# Designing a nanobody against Cas2

The target is the CRISPR-associated endoribonuclease Cas2 from Methylococcaceae, or possibly one domain of it. The site is a helical surface that mixes charged and polar side chains with a few hydrophobic ones.

Target sequence: MSHSKTYLICYDIRDPKRLRRVHRVTRDFATQVQFSVFEAALKQAELDELVSQLRDLIDPEVDCIGFYSLTPECQKIQLGKSAALNGLILV

Starting binder, a nanobody (VHH) of 114 residues: QVQLVESGGGLVQAEGSLRLSCLVSGDLSGVRTIGWYRQAPGKQREFVARIYSDGDTDYADSVRGRFTISKDNSKKTLYLQMGSLQPEDTAVYYCRLVKRLTYWGQGTQVTVSS

A model of the two together, with the target as the first chain:
Amino acid sequence: MSHSKTYLICYDIRDPKRLRRVHRVTRDFATQVQFSVFEAALKQAELDELVSQLRDLIDPEVDCIGFYSLTPECQKIQLGKSAALNGLILV
Amino acid sequence: QVQLVESGGGLVQAEGSLRLSCLVSGDLSGVRTIGWYRQAPGKQREFVARIYSDGDTDYADSVRGRFTISKDNSKKTLYLQMGSLQPEDTAVYYCRLVKRLTYWGQGTQVTVSS
Repeated sequence: MSHSKTYLICYDIRDPKRLRRVHRVTRDFATQVQFSVFEAALKQAELDELVSQLRDLIDPEVDCIGFYSLTPECQKIQLGKSAALNGLILV
Repeated sequence: QVQLVESGGGLVQAEGSLRLSCLVSGDLSGVRTIGWYRQAPGKQREFVARIYSDGDTDYADSVRGRFTISKDNSKKTLYLQMGSLQPEDTAVYYCRLVKRLTYWGQGTQVTVSS
């Protein structure tokens, strides 16, 4: 049975044209939460497709993209303007 | 749906030339990139050349200066002009198109003899 997992996607792209291309692709799979930071619920096949498309767009010598799996119980704290504050837990 | 059909592969002597074609059919709205990849026996598929939606091109270092990617939008055809071919260019060449999803052709064999 295929299940979605929640990912935080963060990137640092050193060229404005490549940045725009990366942003355009990423927003089709994920919700933007900050500049160059996205959150997505993805099945494995969707993650594989996103990774494949982004690999085509970056310069691996200077750019980076990170994908971080989040547990459903993860604590989220966001200050200032935010698109989503799901599961905010103050400890 | 998008469909890609490669043609133009064959046997050629070293230092020779070939032009590959990729006929594209189906819904072409929203295309982000279109390009060529290749896979030699026992190796992973590798990037050769691509065209971005803004018209910029990119090439693998191993083919830069020898290969030229181009397209004819009226014919819905992507081309790869390959010059100064060497035995290490021997591979199956695949057309790749990216929009919301990634589409691949079946590939065309290029064999460069010494």

All structures and binding effects here are computed predictions rather than measurements. Numbering runs sequentially along each chain, with no antibody scheme, and CDR1, CDR2 and CDR3 are the binder's three recognition loops. Each round makes one or two swaps in the running best, which at first is the starting binder.

## Round 1: T102K

Does the T102K variant represent an improvement in binding to the target?

No, it is a predicted regression. The swap replaces a small hydroxyl-bearing side chain in CDR3 with a long, positive one. Neither the starting binder nor the variant can be placed reliably on the target, so contacts offer no explanation. The starting binder remains the running best.

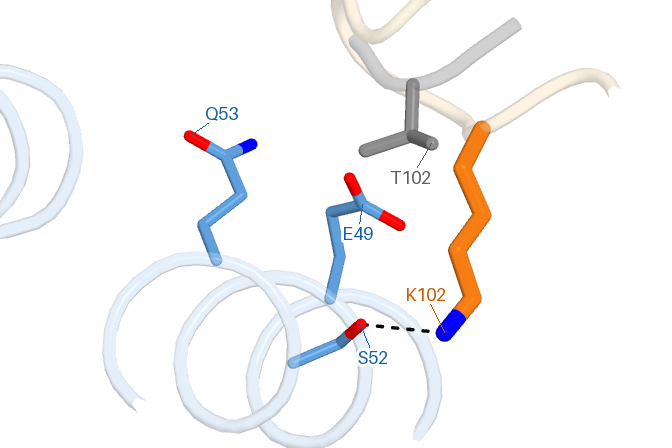
The T102K swap is shown with target E49, S52 and Q53, with the old side chain in gray, the new one in orange and target residues in blue. Dashes in these pictures mark polar contacts in a single prediction; only those that persist from model to model count as bonds in the text.

## Round 2: L28I

Is L28I bad news for binding?

No, the prediction is neither good nor bad. Isoleucine keeps this CDR1 position hydrophobic and moves the branch closer to the backbone. The leucine's placement is uncertain, and the isoleucine makes no consistent contact with the target. The swap is not kept.

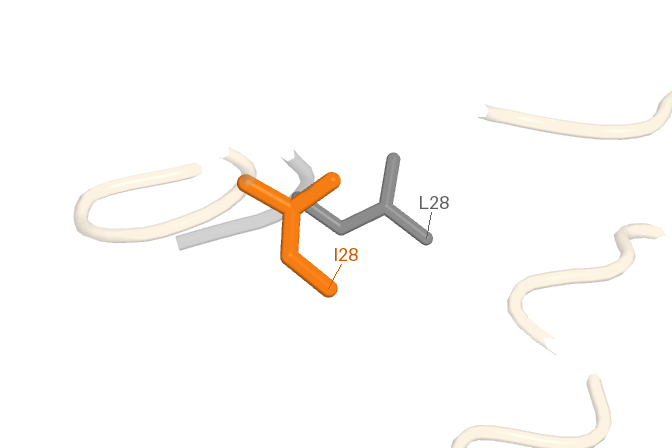
The L28I swap is shown, with no target residue near enough to draw.

## Round 3: D54L

What is the effect of D54L on how well the binder recognises the target?

Predicted recognition suffers. A negative side chain in CDR2 becomes a hydrophobic one of similar shape. Neither version has a dependable position on the target, so the cause is unclear, and the binder keeps D54.

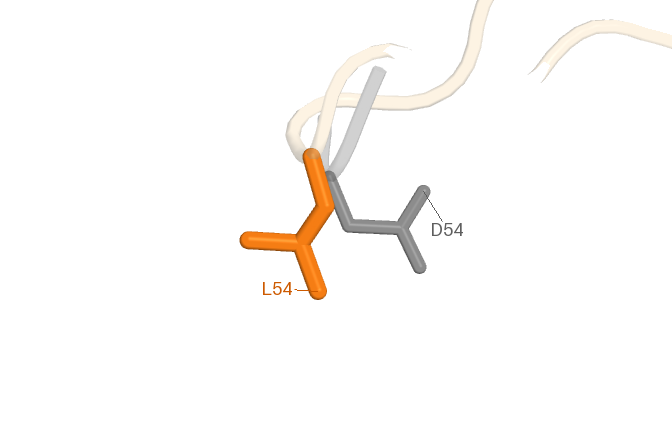
The D54L swap is shown with the old binder laid onto the new pose and no target residue near enough to draw.

## Round 4: V98H

Does V98H improve binding to the target?

No, computed binding regresses. A compact hydrophobic residue in CDR3 gives way to a larger, polar ring. Both complexes are too uncertain to show whether size or polarity is responsible, and the valine stays.

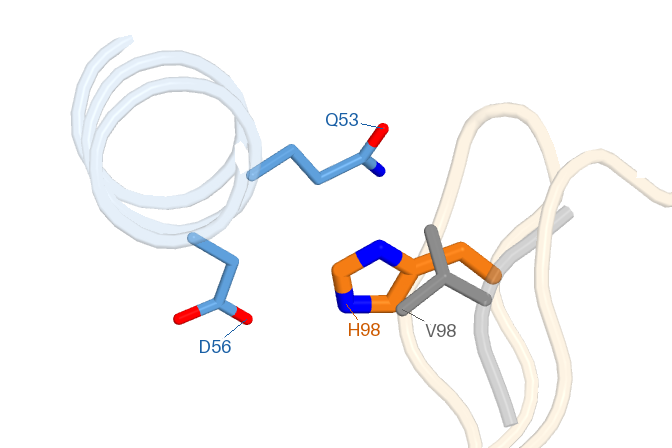
The V98H swap is shown with target Q53 and D56.

## Round 5: G30A and R50K

Are G30A and R50K together bad news for binding?

Yes, they are predicted to be bad news. Alanine restricts a flexible point in CDR1, while lysine keeps the positive charge in CDR2 with fewer hydrogen-bond donors. There are no trustworthy contacts before or after, and neither swap can be blamed alone. Both are dropped.

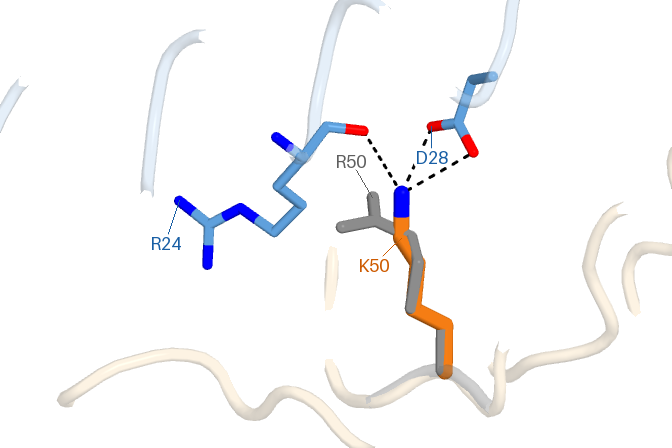
The R50K swap is shown with target R24 and D28, with the old binder laid onto the new pose.

## Round 6: L101I

How does L101I affect recognition of the target?

Modelled recognition looks essentially the same. The original CDR3 leucine cannot be placed with confidence, and the isoleucine only grazes target E49 and Q53. Such marginal contact may be why reshaping this side chain matters little. The starting binder is still the running best.

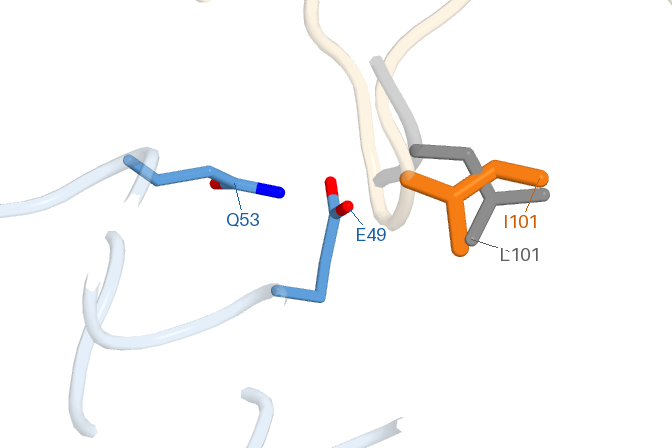
The L101I swap is shown with target E49 and Q53.

## Round 7: Y52F

Does the Y52F variant represent an improvement in binding?

Yes, it is a predicted improvement. This CDR2 residue loses its hydroxyl and keeps its ring. The tyrosine version has no settled position on the target, whereas the phenylalanine rests against target R21.

Arginine's hydrocarbon stem and flat charged head both make good partners for an aromatic ring. The hydroxyl may get in the way, or be costly to bury without a partner. Y52F joins the running best.

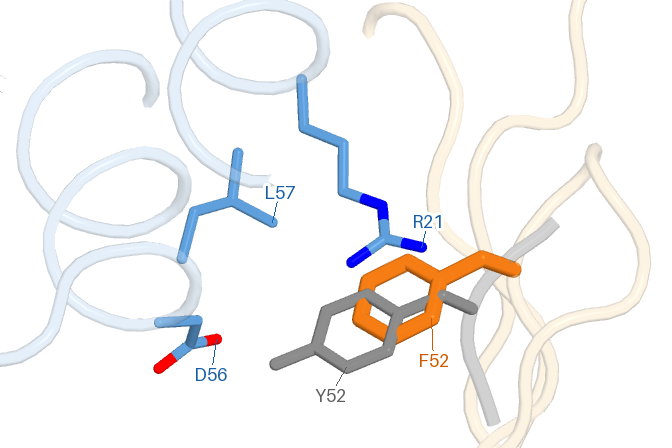
The Y52F swap is shown with target R21, D56 and L57.

## Round 8: F52L

Is F52L bad news for the binder?

Yes, it is very bad news for predicted binding. Phenylalanine lies against target R21, but with leucine at this CDR2 position the binder no longer docks convincingly. Since leucine is also hydrophobic, the position probably needs the broad, flat face of a ring. The binder keeps F52.

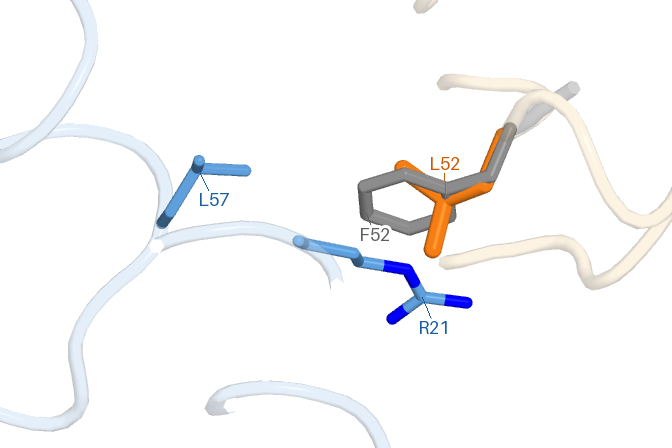
The F52L swap is shown with target R21 and L57, with the variant laid onto the earlier design's pose.

## Round 9: R32K

What does R32K do to recognition of the target?

Predicted recognition improves. In CDR1, the arginine touches target V25, forms a salt bridge with target D28 and hydrogen-bonds to target Q53. Lysine gives up that hydrogen bond, keeps the salt bridge and lies against both R24 and V25 of the target. Elsewhere, binder S53 gains a hydrogen bond to target R24.

The slimmer tip may let the side chain settle more closely along the helix while supplying the same charge. R32K is carried forward with Y52F.

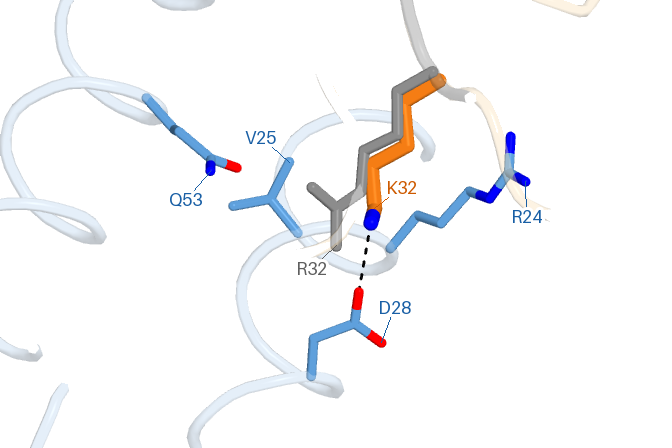
The R32K swap is shown with target R24, V25, D28 and Q53.

## Round 10: R50A and F52M

Do R50A and F52M together improve binding?

No, they bring a large predicted regression. Beforehand, binder R50 hydrogen-bonds to the backbone of target D56, and binder F52 leans on target R21. Alanine's side chain cannot make that bond, methionine has no ring, and the variant finds no reliable fit. Either CDR2 change could be responsible, and neither is kept.

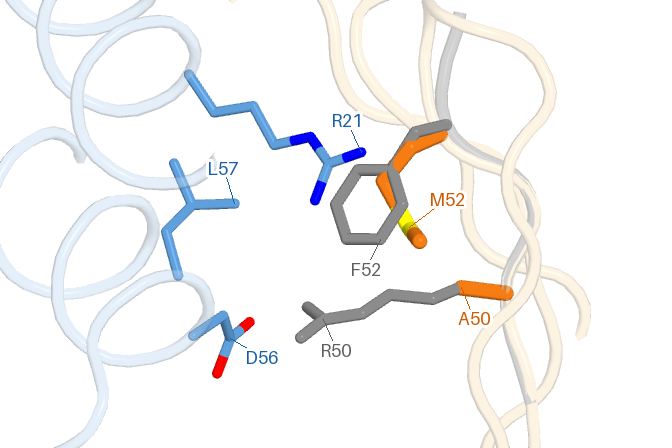
The F52M and R50A swaps are shown with target R21, D56 and L57, with the variant laid onto the earlier design's pose.

## Round 11: R96F

Does R96F spell bad news for binding?

Yes, computed binding is far worse. The CDR3 arginine forms a salt bridge with target D56, and with phenylalanine the whole complex becomes uncertain. A neutral ring cannot balance a carboxylate's charge, which suggests that this pairing is an anchor. The binder keeps R96.

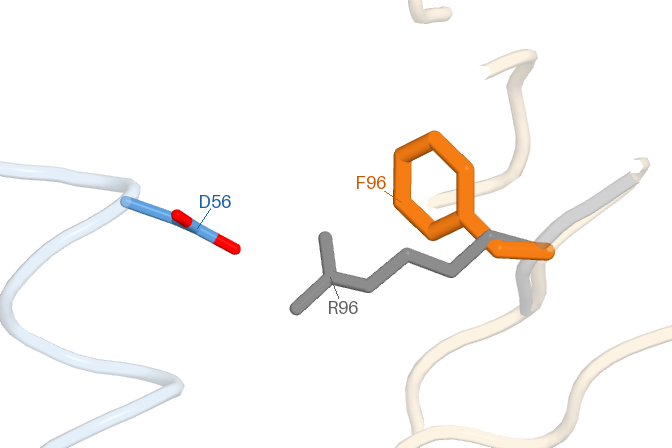
The R96F swap is shown with target D56, with the variant laid onto the earlier design's pose.

## Round 12: V31I and D56N

How do V31I and D56N affect recognition of the target?

Predicted recognition suffers badly. V31 in CDR1 only brushes target R24, while the binder's own D56, in CDR2, forms salt bridges with target K17 and R21. The variant cannot be placed reliably. Asparagine has aspartate's shape without its charge, so the lost bridges are a plausible cause, though the bulkier isoleucine may contribute. Both swaps are dropped.

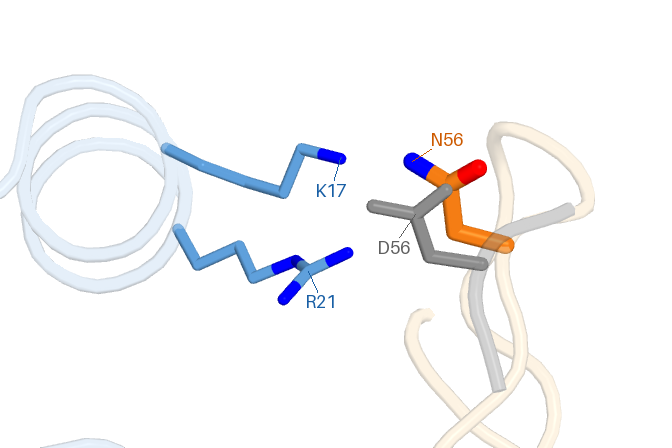
The binder's D56N swap is shown with target K17 and R21.

## Round 13: V31A

Is the V31A variant an improvement in binding?

No, predicted binding is neither better nor worse. Valine's light touch on target R24 gives way to a hydrogen bond from the alanine's backbone to the same residue. The valine side chain therefore seems to add little in CDR1. The running best is unchanged.

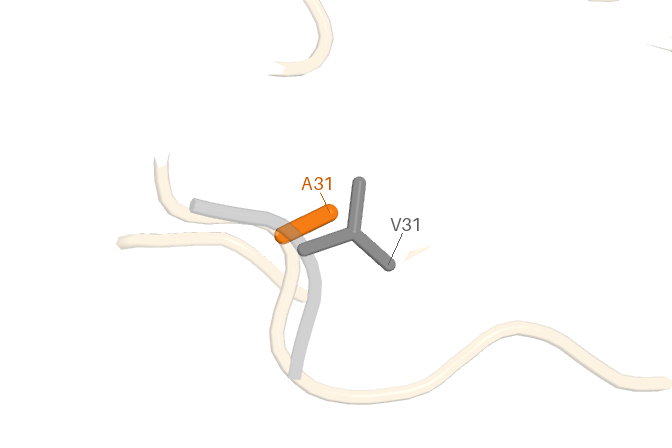
The V31A swap is shown, with no target residue near enough to draw.

## Round 14: K32Y and T33Y

Are K32Y and T33Y bad news for binding?

No, they are predicted to be good news. In CDR1, binder Y32 retains lysine's packing against target R24 and V25 and extends it to target D28 and Q53, with a hydrogen bond to D28 replacing the salt bridge. Binder T33 has no lasting contact, and Y33 just reaches target D56 and L57.

CDR2 contacts shift too. Binder F52 now also meets target L57, and binder D58 takes over from D54 in a salt bridge with target R21. Binder S53 loses its bond to target R24, and binder R50 comes close to the similarly charged target R21.

Broader packing probably outweighs those costs, although this round cannot divide the credit between the swaps. Both enter the running best.

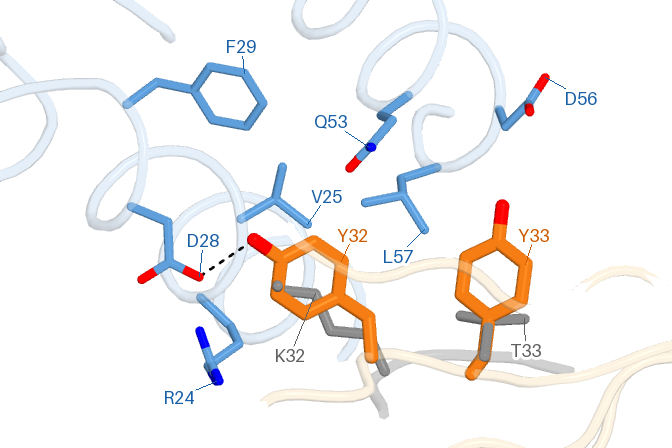
The K32Y and T33Y swaps are shown with target R24, V25, D28, F29, Q53, D56 and L57.

## Round 15: Y32N

What is the effect of Y32N on recognition of the target?

Modelled recognition suffers greatly. Asparagine hydrogen-bonds to target R24 and D28 and still lies against R24, but loses tyrosine's packing with target V25, D28 and Q53.

Elsewhere, target D56 gains hydrogen bonds from binder Y33 and Y37 and a salt bridge with binder R50, which no longer crowds target R21. These polar gains apparently cannot replace the surface that the CDR1 ring covers. The tyrosine stays.

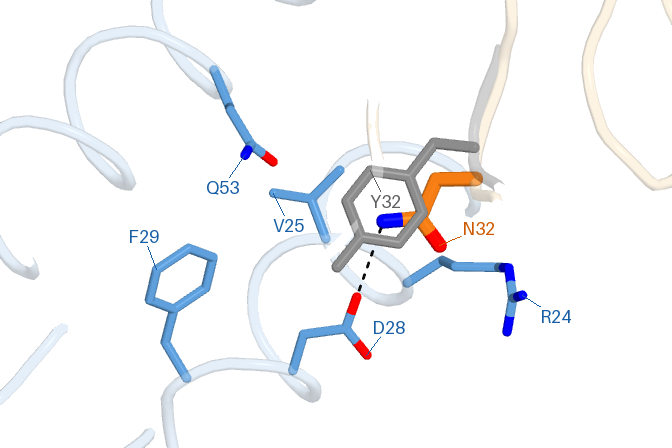
The Y32N swap is shown with target R24, V25, D28, F29 and Q53.

## Round 16: G55D

Does G55D improve binding to the target?

No, computed binding is about the same. Neither glycine nor aspartate at this CDR2 position holds a contact with the target, so the added charge presumably has no partner there. The swap is not carried forward.

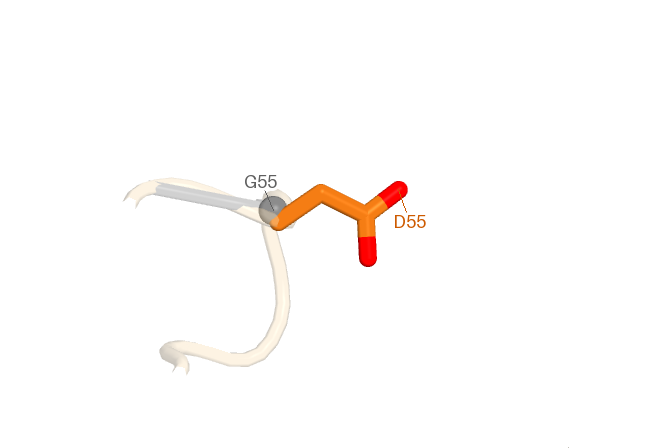
The G55D swap is shown, with no target residue near enough to draw.

## Round 17: Y32R

Is Y32R bad news for binding?

Yes, predicted binding falls sharply. The original CDR1 arginine regains its salt bridge with target D28 and hydrogen bond to target Q53, but of tyrosine's packing partners it retains only target V25.

Binder Y33 and Y37 gain hydrogen bonds to target D56, binder R96 gains one to target S52, and binder R50 is no longer close to target R21. Again, extra polar contacts seem a poor trade for broad packing, and the binder keeps Y32.

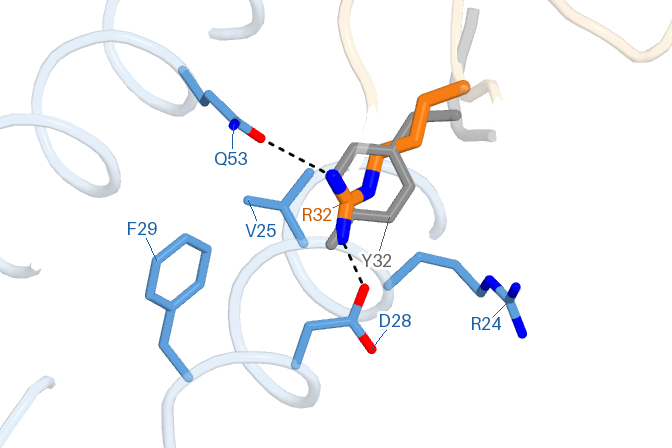
The Y32R swap is shown with target R24, V25, D28, F29 and Q53.

## Round 18: F52V and R100N

How well does the binder recognise the target with F52V and R100N?

Recognition is predicted to be far poorer. In the running best, F52 sits against target R21 and L57. R100, in CDR3, lies along target F29, forms a salt bridge with target E46 and hydrogen-bonds to the backbone of target D28, while its own backbone bonds to target Q53.

The variant has no dependable placement. Valine lacks the ring and asparagine lacks the reach and charge, so either loss could matter. Neither swap is kept.

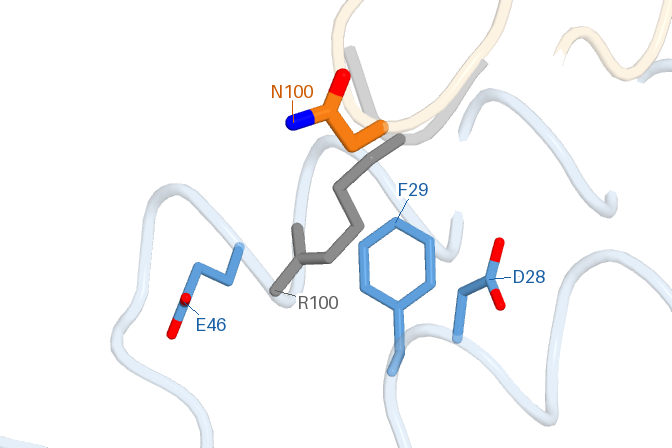
The R100N swap is shown with target D28, F29 and E46, with the variant laid onto the earlier design's pose.

## Round 19: R50G and R100G

Do R50G and R100G represent an improvement in binding?

No, they give a large predicted regression. Glycine at binder position 50 removes a positive charge near target R21, but also the side chain that bonds to the backbone of target D56. At binder position 100 it removes the side chain that reaches target D28, F29 and E46.

No convincing complex remains. Lost contacts and looser loops may both contribute, and the two swaps cannot be judged separately. Both arginines stay.

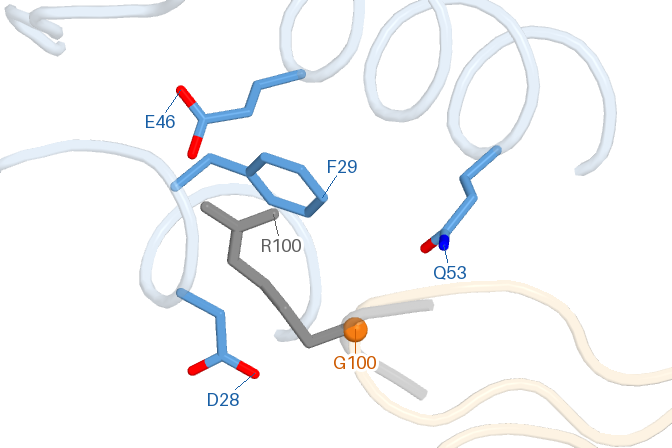
The R100G swap is shown with target D28, F29, E46 and Q53, with the variant laid onto the earlier design's pose.

## The design with R32Y, T33Y and Y52F

The overall best is the design from round 14, which differs from the start by Y52F, T33Y and R32Y, the last reached by way of lysine. Its predicted binding is far better than the starting binder's, though the modelled interface is only moderately confident.

Final sequence: QVQLVESGGGLVQAEGSLRLSCLVSGDLSGVYYIGWYRQAPGKQREFVARIFSDGDTDYADSVRGRFTISKDNSKKTLYLQMGSLQPEDTAVYYCRLVKRLTYWGQGTQVTVSS

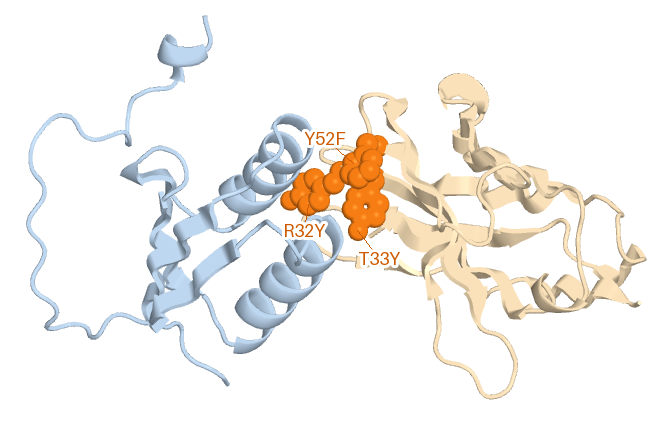
The whole final complex is shown with the target in pale blue, the binder in pale orange and the side chains that differ from the start as orange spheres.

## What this target wants from a binder

The predictions favor aromatic rings at two binder positions. At 32, tyrosine spans target R24, V25, D28 and Q53 and hydrogen-bonds to D28. At 52, phenylalanine lies against target R21 and L57, and does better than either tyrosine or leucine. Binder Y33 touches the target only lightly, and its own contribution is untested.

Around the rings, the favored design pairs opposite charges. Binder R96 meets target D56, binder R100 meets target E46, and the binder's acidic D56 and D58 face target R21, with binder D56 also reaching target K17. Of these, only R96 is tested by a single swap. Binder R50 adds a hydrogen bond to the target's backbone, V98 and the K99 backbone in CDR3 engage target Q53, and binder T102 hydrogen-bonds to target E49.

Predicted binding changes little with the single swaps tried at binder positions 28, 31, 55 and 101. The predictions argue against histidine at 98, lysine at 102, leucine at 54 and removing the paired charges. They also weigh heavily against giving up either ring, even when, as at position 32, new hydrogen bonds and salt bridges appear in return.